# Side-chain recognition between a minibinder and a histidine phosphatase family protein

The target is a histidine phosphatase family protein from Gammaproteobacteria.

Target sequence: MIYLIRHASPKVDYSRCGAALAKVRLDEYNHTALIEEDEISGFLNRAPLSQPLLSAEATILSSPVNRAYATACRLFDAQRVQRDSRLHEYDLRLSAIPWVTMGLRQWFALHRVAWLLGISLGAASRKDEYRRAAAVADELYAASTEAGKTVVVVSHGMFLRSVRQRLQKQGMQAHTVYRSGCFTVETLTP

Starting binder, the first reference: MHLKEGSPEFDDLYLRASKGYDKLKEEYGPDNIEDADLEDKFLERVENKIDEQGVEAIEYSKDL

Structure prediction before any mutation:
């Protein structure tokens, strides 16, 4: 069995902003360890949903990025959490579009669209990022199906979407266990 | 994709994407979807359109 867990929402200002402030807030988003812990507490307080995860004899992997690692350490004892640099998010770069204000998440979404179309702004390409995600997914598949292990991965939205898609293509079934804000718990089973 | 940052075509893509994002929020109802979910759903829509129709479908769409 594989658990894919997206980090809880970072505590940043998501309100409407121009490009310059969006870049400042993106930088804070990328570095903060401060997360919306009530998103995680909501899951933990629902024992039928959380106890299978918390009681599992599992390998626990986390992105080293602060928001993901903070999420993993809220769920598990830090000694159990193995940081894996391959689990970092897809890089996100913002352009300096003048005369535009929008919510911070809209800034992110629009630049992810640009990235999907090949406008990387210096970020890693779609092909390179998908290759990294596929390598991780194939390793998780082998650990789950060949070794019969449970693996927990705490990571990020775009990266985990690619990992899930690769695992589904290999015949695994995805199920959303819980969702609150950015915090998401999914299972993949044969 | 041959679009350059700062070109009129690049700015037009952003305007069309912004319209698509706002349209998707309106389709759900603003009180029926959280912003984090909207971001995820919008990216899913665009990604599926690319997978089904290629990147050219995005270039020719009036909005996303």
């Amino acid at each position: 069995m594989i658990y894919l867990i997206r980090h809880a929402s970072p505590k940043v200002d998501y309100s409407r902003c121009g490009a310059a402030l969006a870049k400042v807030r993106l930088d804070e988003y990328n570095h903060t360890a401060l997360i919306e812990e009530d998103e995680i507490s909501g899951f933990l307080n629902r024992a039928p949903l959380s106890q299978p995860l918390l009681s599992a004899e599992a390998t626990i992997l986390s992105s080293p990025v602060n928001r993901a690692y903070a999420t993993a350490c809220r769920l598990f004892d830090a000694q159990r959490v193995q940081r894996d640099s391959r689990l970092h998010e897809y890089d996100l770069r913002l352009s300096a579009i003048p005369w535009v204000t929008m919510g911070l998440r809209q800034w992110f979404a629009l630049h992810r669209v640009a990235w999907l179309l090949g406008i990387s702004l210096g970020a890693a390409s779609r092909k390179d990022e998908y290759r990294r995600a596929a390598a991780v997914a194939d390793e998780l598949y082998a650990a789950s199906t060949e070794a019969g292990k449970t693996v927990v991965v705490v990571s990020h939205g775009m990266f985990l979407r690619s990992v899930r898609q690769r695992l589904q293509k290999q015949g695994m079934q995805a199920h959303t266990v819980y969702r609150s804000g950015c915090f998401t718990v999914e299972t993949l089973t044969p | 994709m041959h679009l350059k940052e700062g070109s009129p075509e690049f700015d037009d893509l952003y305007l069309r994407a912004s319209k698509g994002y706002d349209k998707l929020k309106e389709e759900y109802g603003p009180d029926n979807i959280e912003d984090a979910d909207l971001e995820d759903k919008f990216l899913e829509r665009v990604e599926n359109k690319i997978d089904e129709q290629g990147v050219e479908a995005i270039e020719y769409s009036k909005d996303l």

Every structure and effect described here comes from computational prediction rather than measurement.

## The first helix and the arginine-rich edge

The first candidate, with Y14->H and I58->Y, is predicted to bind much like the reference. Binder H14 still touches target I97 and L110 but loses A114 and the hydrogen bond to H111. Binder Y58 keeps the contact with target L117, while binder M1 loses it. Neither mutation is kept.

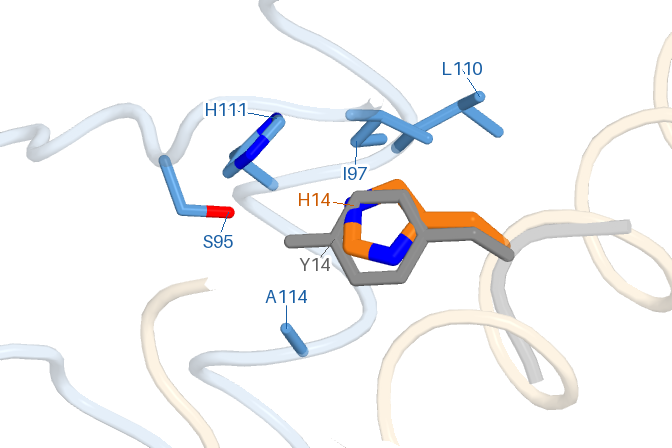
Binder Y14->H with target S95, I97, L110, H111 and A114, the old side chain in gray, the new in orange and target residues in blue. Here and below, any dashes link polar atoms that lie close in one sampled model; the text counts only contacts that most of the models share.

If L13->I and D40->Y are made, the binder is expected to bind about equally well. Binder I13 reaches target I119 as well as L117. Binder position 40 trades a salt bridge and backbone hydrogen bond with target R161 for a hydrogen bond to R164. Gains may offset losses, and the reference stands.

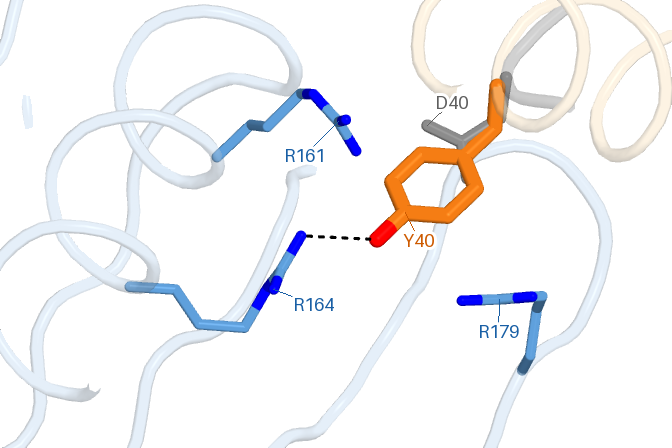
Binder D40->Y with target R161, R164 and R179.

For L3->I with D37->E, the prediction is improved binding. The new residues keep their respective target partners, I119 and R179, although the salt bridge to R179 disappears. Binder E5 gains a hydrogen bond to target S95. These small shifts do not clearly explain the gain. This candidate becomes the reference.

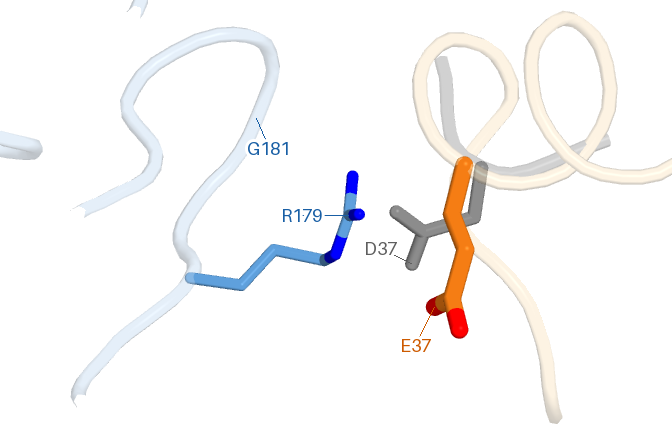
Binder D37->E with target R179 and G181.

## Around target R105 and Q106

If the binder undergoes Y21->N and I58->Y, the complex is predicted to form less readily. Binder Y21 rests against target Q106 and A109, whereas the shorter asparagine only grazes Q106. Binder S18 and E5 lose their hydrogen bonds to the target. These losses may outweigh binder Y58's added contact with target V113.

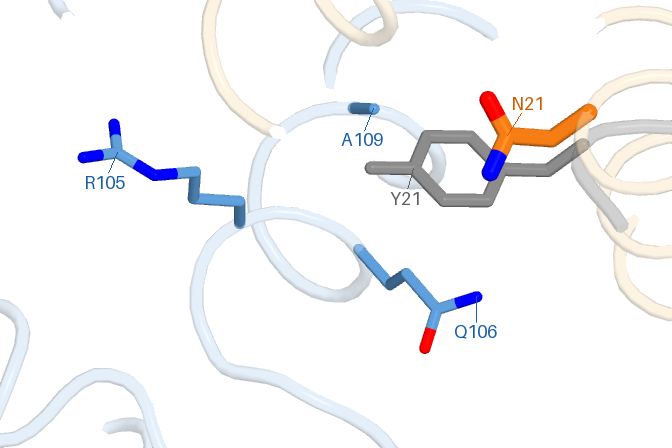
Binder Y21->N with target R105, Q106 and A109.

All told, the candidate with A36->Q and I50->F is modelled to bind more weakly. Binder position 36 retains target R105, G181 and C182, while position 50 leaves target L116 and L117 for R126. Lost leucine packing or crowding by glutamine could each be responsible.

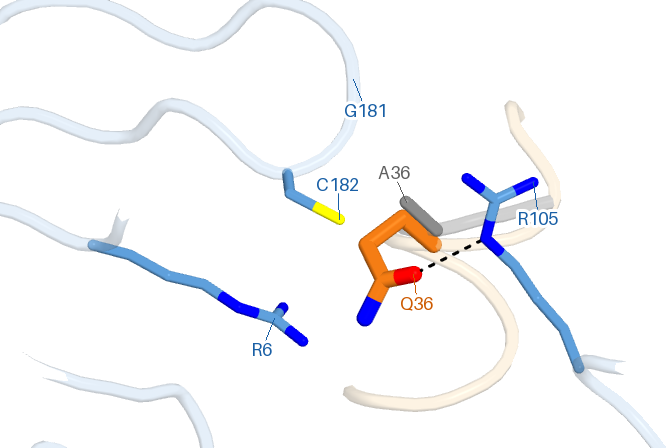
Binder A36->Q with target R6, R105, G181 and C182.

Judged against the reference, the predicted hold with E39->R and V55->L is neither firmer nor looser. Binder E39 only skims the target, while arginine lies against target R105, near its positive charge and that of R6. Binder L55 preserves the contact with target L117. New contacts from binder D35, F42 and E44 may offset the repulsion.

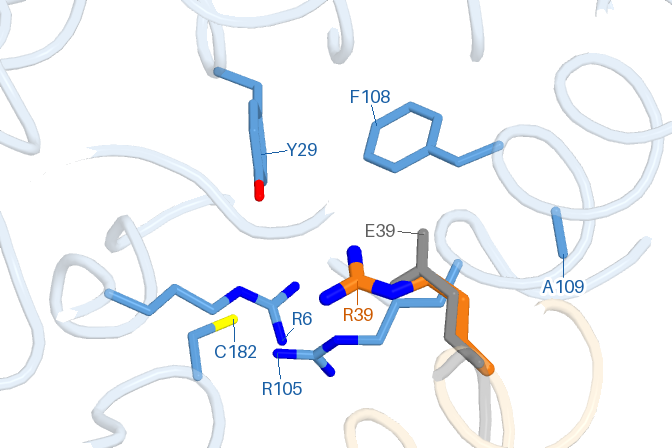
Binder E39->R with target R6, Y29, R105, F108, A109 and C182.

The candidate carrying D35->Q and E37->Y is predicted to be a weaker binder. Binder Q35 engages target R105 more fully and binder Y37 stays against target R179, but binder Y14 exchanges target H111 for V100. Removing two negative charges beside arginines plausibly costs attraction.

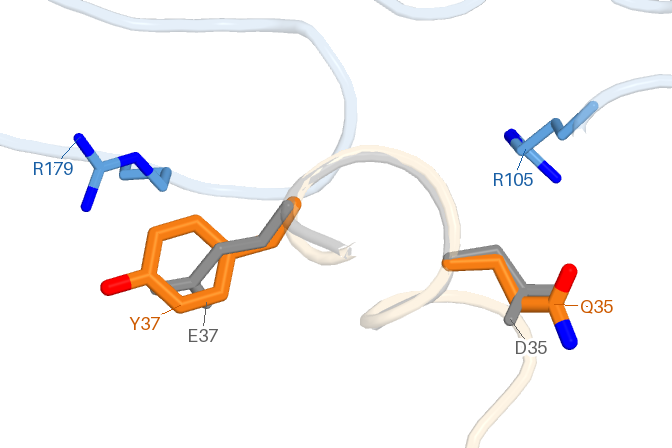
Binder E37->Y and D35->Q with target R105 and R179.

With Y21->F and E34->D, the binder is expected to bind about as well. Binder F21 retains target Q106 and A109, suggesting that the ring matters more than its hydroxyl. Binder D34 keeps the hydrogen bond to the target G181 backbone, though binder S18 loses its bond to target Q106. The reference still carries only L3->I and D37->E.

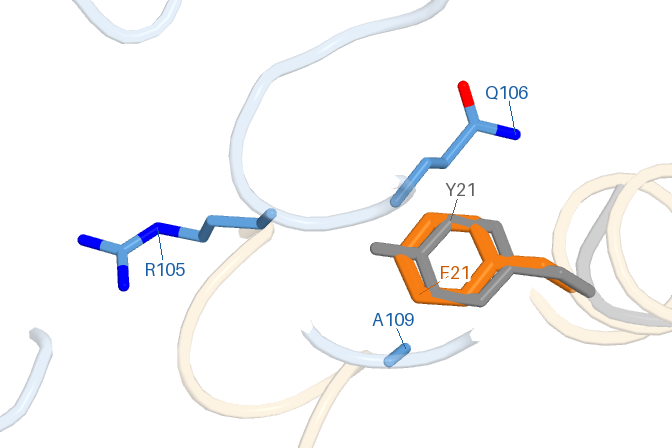
Binder Y21->F with target R105, Q106 and A109.

## The patch at target I97 and the loop at G181

The computed verdict on Y14->M with L15->K is greatly improved binding. Binder M14 keeps target I97 and L110, gives up H111 and its hydrogen bond, and reaches A114. Binder position 15 has no steady contact either way, and E5 loses its bond to target S95. Flexible methionine may fit this largely nonpolar patch better, but the gain belongs to the pair. Both enter the reference.

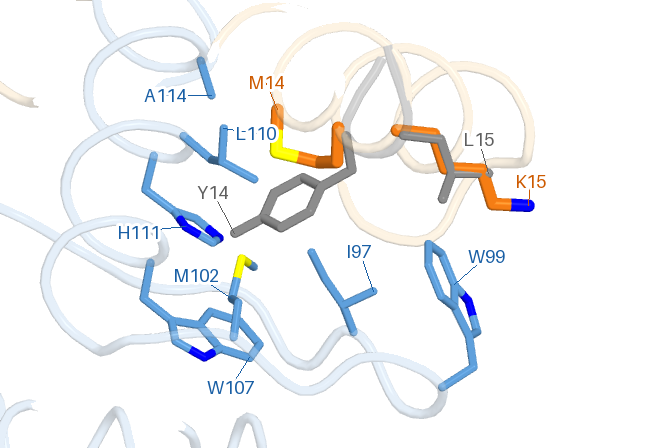
Binder Y14->M and L15->K with target I97, W99, M102, W107, L110, H111 and A114.

After F10->W and K15->L, the complex is predicted to form about as readily. The larger ring at binder position 10 keeps target S95 and I119, loses I97, and adds H111, A114 and L121, with no net benefit. Binder L15 still lacks a steady partner, and its return hints that the preceding gain does not need lysine.

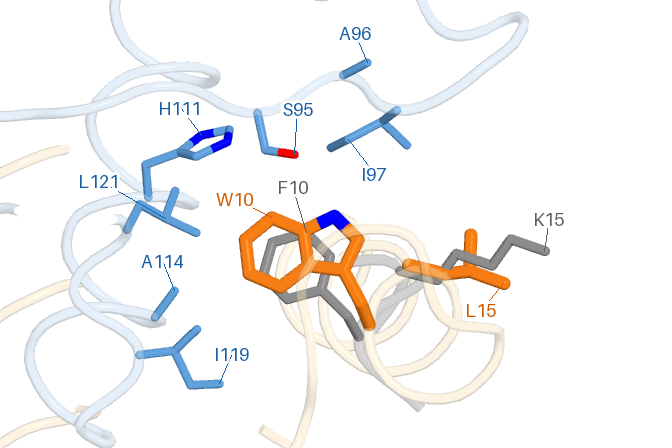
Binder F10->W and K15->L with target S95, A96, I97, H111, A114, I119 and L121.

Overall, the E34->D and V55->P candidate is modelled to bind much as the reference does. Binder D34 loses the hydrogen bond to target G181, and binder P55 largely withdraws from target L117. A salt bridge from binder E39 to target R105 and a contact from binder E59 to target L117 may compensate.

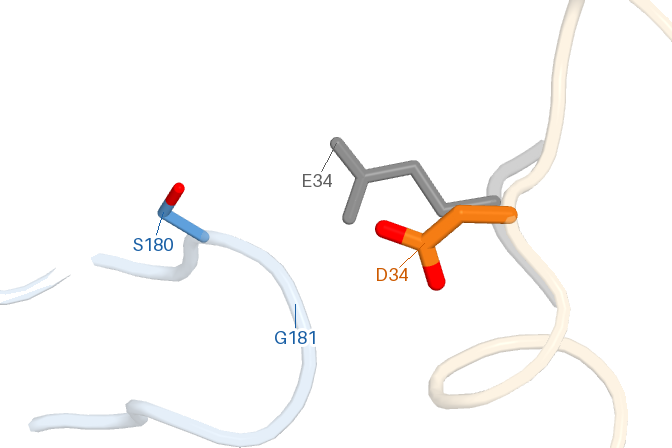
Binder E34->D with target S180 and G181.

With M14->F and E37->D, the predicted hold is looser than the reference's. Binder F14 keeps target I97 and L110 but meets H111 in place of A114. Binder D37 replaces packing against target R179 with a salt bridge. A rigid ring, a shorter acid or both may fit less well.

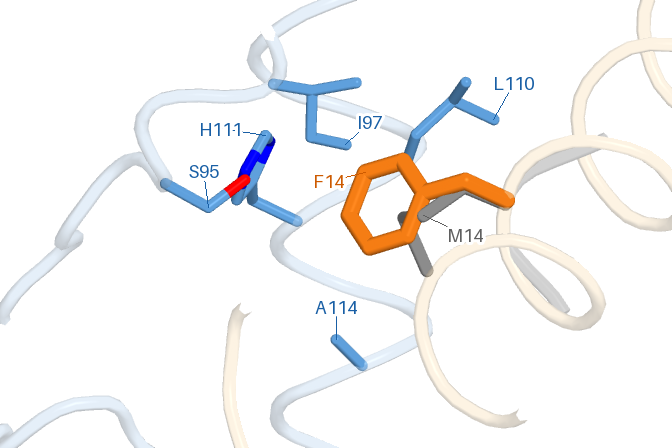
Binder M14->F with target S95, I97, L110, H111 and A114.

## Along the target helix from R105 to L117

The candidate with E34->D and E39->M is essentially no different from the reference in predicted binding. Binder M39 adds target F108 to the existing A109 contact, while binder D34 again loses the hydrogen bond to target G181. The effects may cancel, or both may be small.

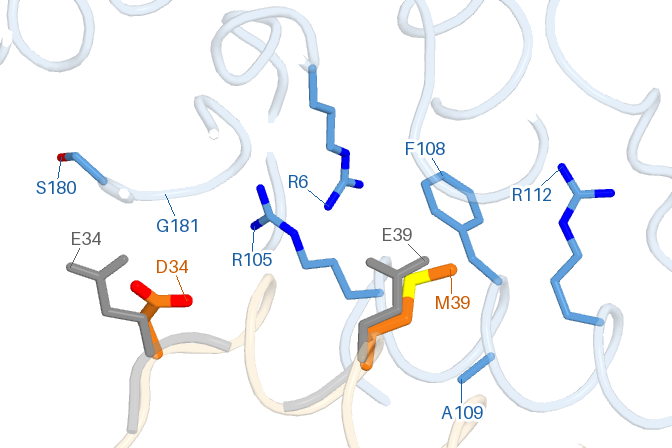
Binder E39->M and E34->D with target R6, R105, F108, A109, R112, S180 and G181.

If K15->A and D22->Q are made, binding is expected to stay about level. Binder position 15 remains without a steady partner, and Q22 turns a marginal contact with target Q106 into a hydrogen bond. Such a bond may do little more than replace one to water.

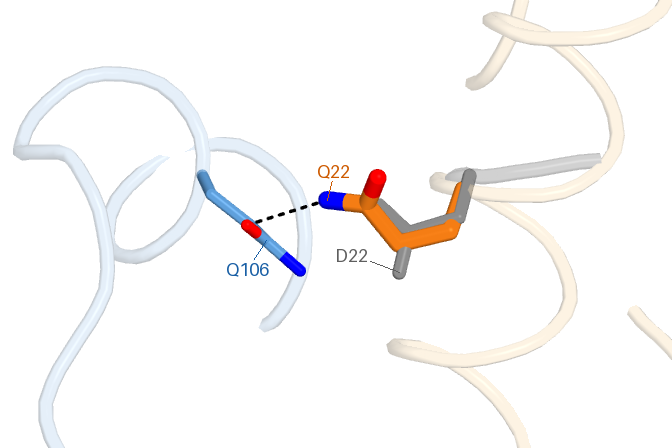
Binder D22->Q with target Q106.

For D35->E with E37->L, the prediction is much poorer binding. Binder position 35 loses its faint contact with target R105, and binder L37 leaves target R179 for R105. Hydrogen bonds from binder S18 and E34 vanish, as does binder Y21's contact with target A109, despite new contacts from binder E5, L13 and M14. Losing the acid beside target R179 may unsettle this edge, though neither mutation is tested alone.

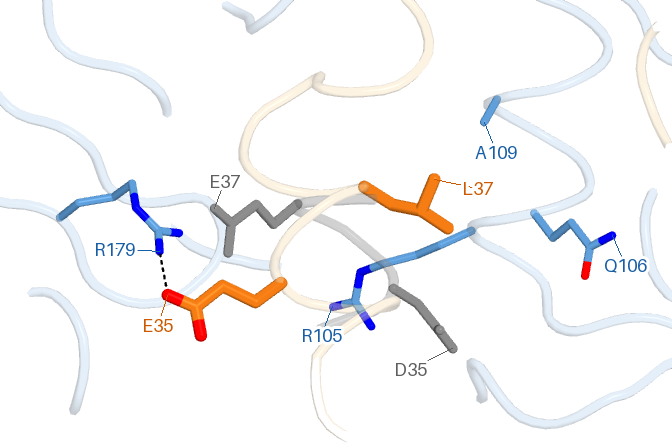
Binder E37->L and D35->E with target R105, Q106, A109 and R179, the old binder laid onto the new pose.

If the binder undergoes A17->T and E44->L, the complex is expected to form about as readily. Binder T17 reaches target V113 as well as L110, while binder position 44 only brushes target R161 before and after. A new salt bridge from binder E39 to target R105 brings no evident advantage, and the reference is unchanged.

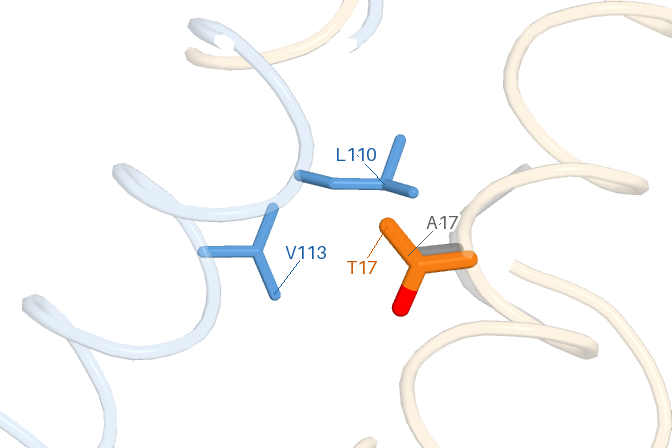
Binder A17->T with target L110 and V113.

All told, the L43->I and I58->V candidate is predicted to bind more strongly. Binder I43 keeps target R112 and adds M158, binder V58 stays on target L117, and binder M14 gains target H111. Altered branching may improve the fit, although the two contributions cannot be separated. Both mutations are kept.

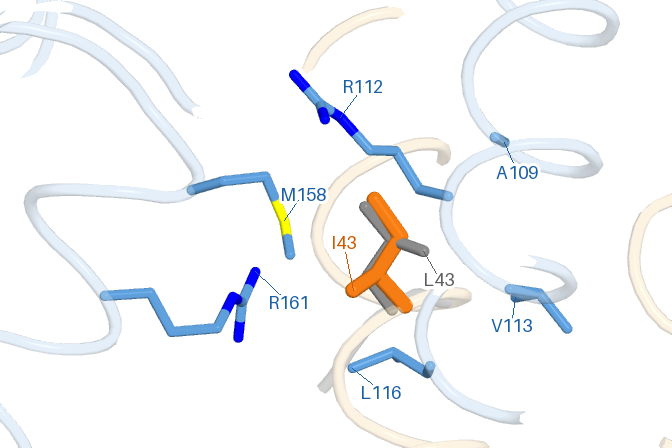
Binder L43->I with target A109, R112, V113, L116, M158 and R161.

## The whole interface

The best design combines L3->I, Y14->M, L15->K, D37->E, L43->I and I58->V, and is predicted to bind far better than the start.

Final sequence: MHIKEGSPEFDDLMKRASKGYDKLKEEYGPDNIEDAELEDKFIERVENKIDEQGVEAVEYSKDL

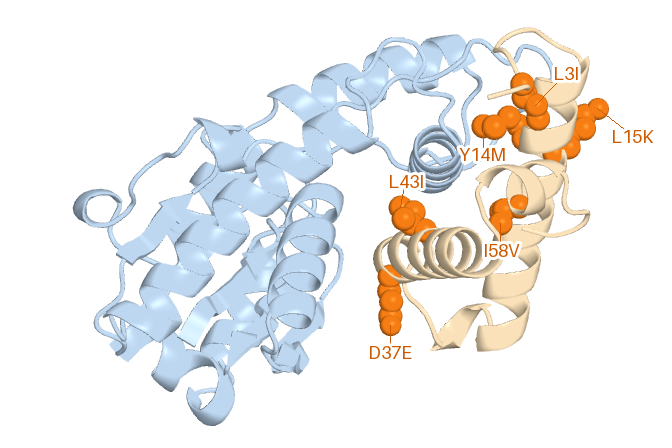
The final complex, with the target pale blue, the binder pale orange and side chains that differ from the start as orange spheres.

The predictions favor a nonpolar binder face over target I97, L110, V113, L116, L117 and I119. Binder I3, F10, L13, M14, F42, V46, I50, V55 and V58 supply it, with I43 reaching target M158. The better candidates have flexible methionine at binder position 14 and retain an aromatic ring at 21, small alanine at 36 and an aliphatic side chain at 50.

At the arginine-rich edge, they favor glutamate at binder position 37, beside target R179. Every candidate replacing it fares worse, always alongside another mutation. They argue against stripping acids from this edge, and give no reason to add bulk or hydrogen bonds for their own sake.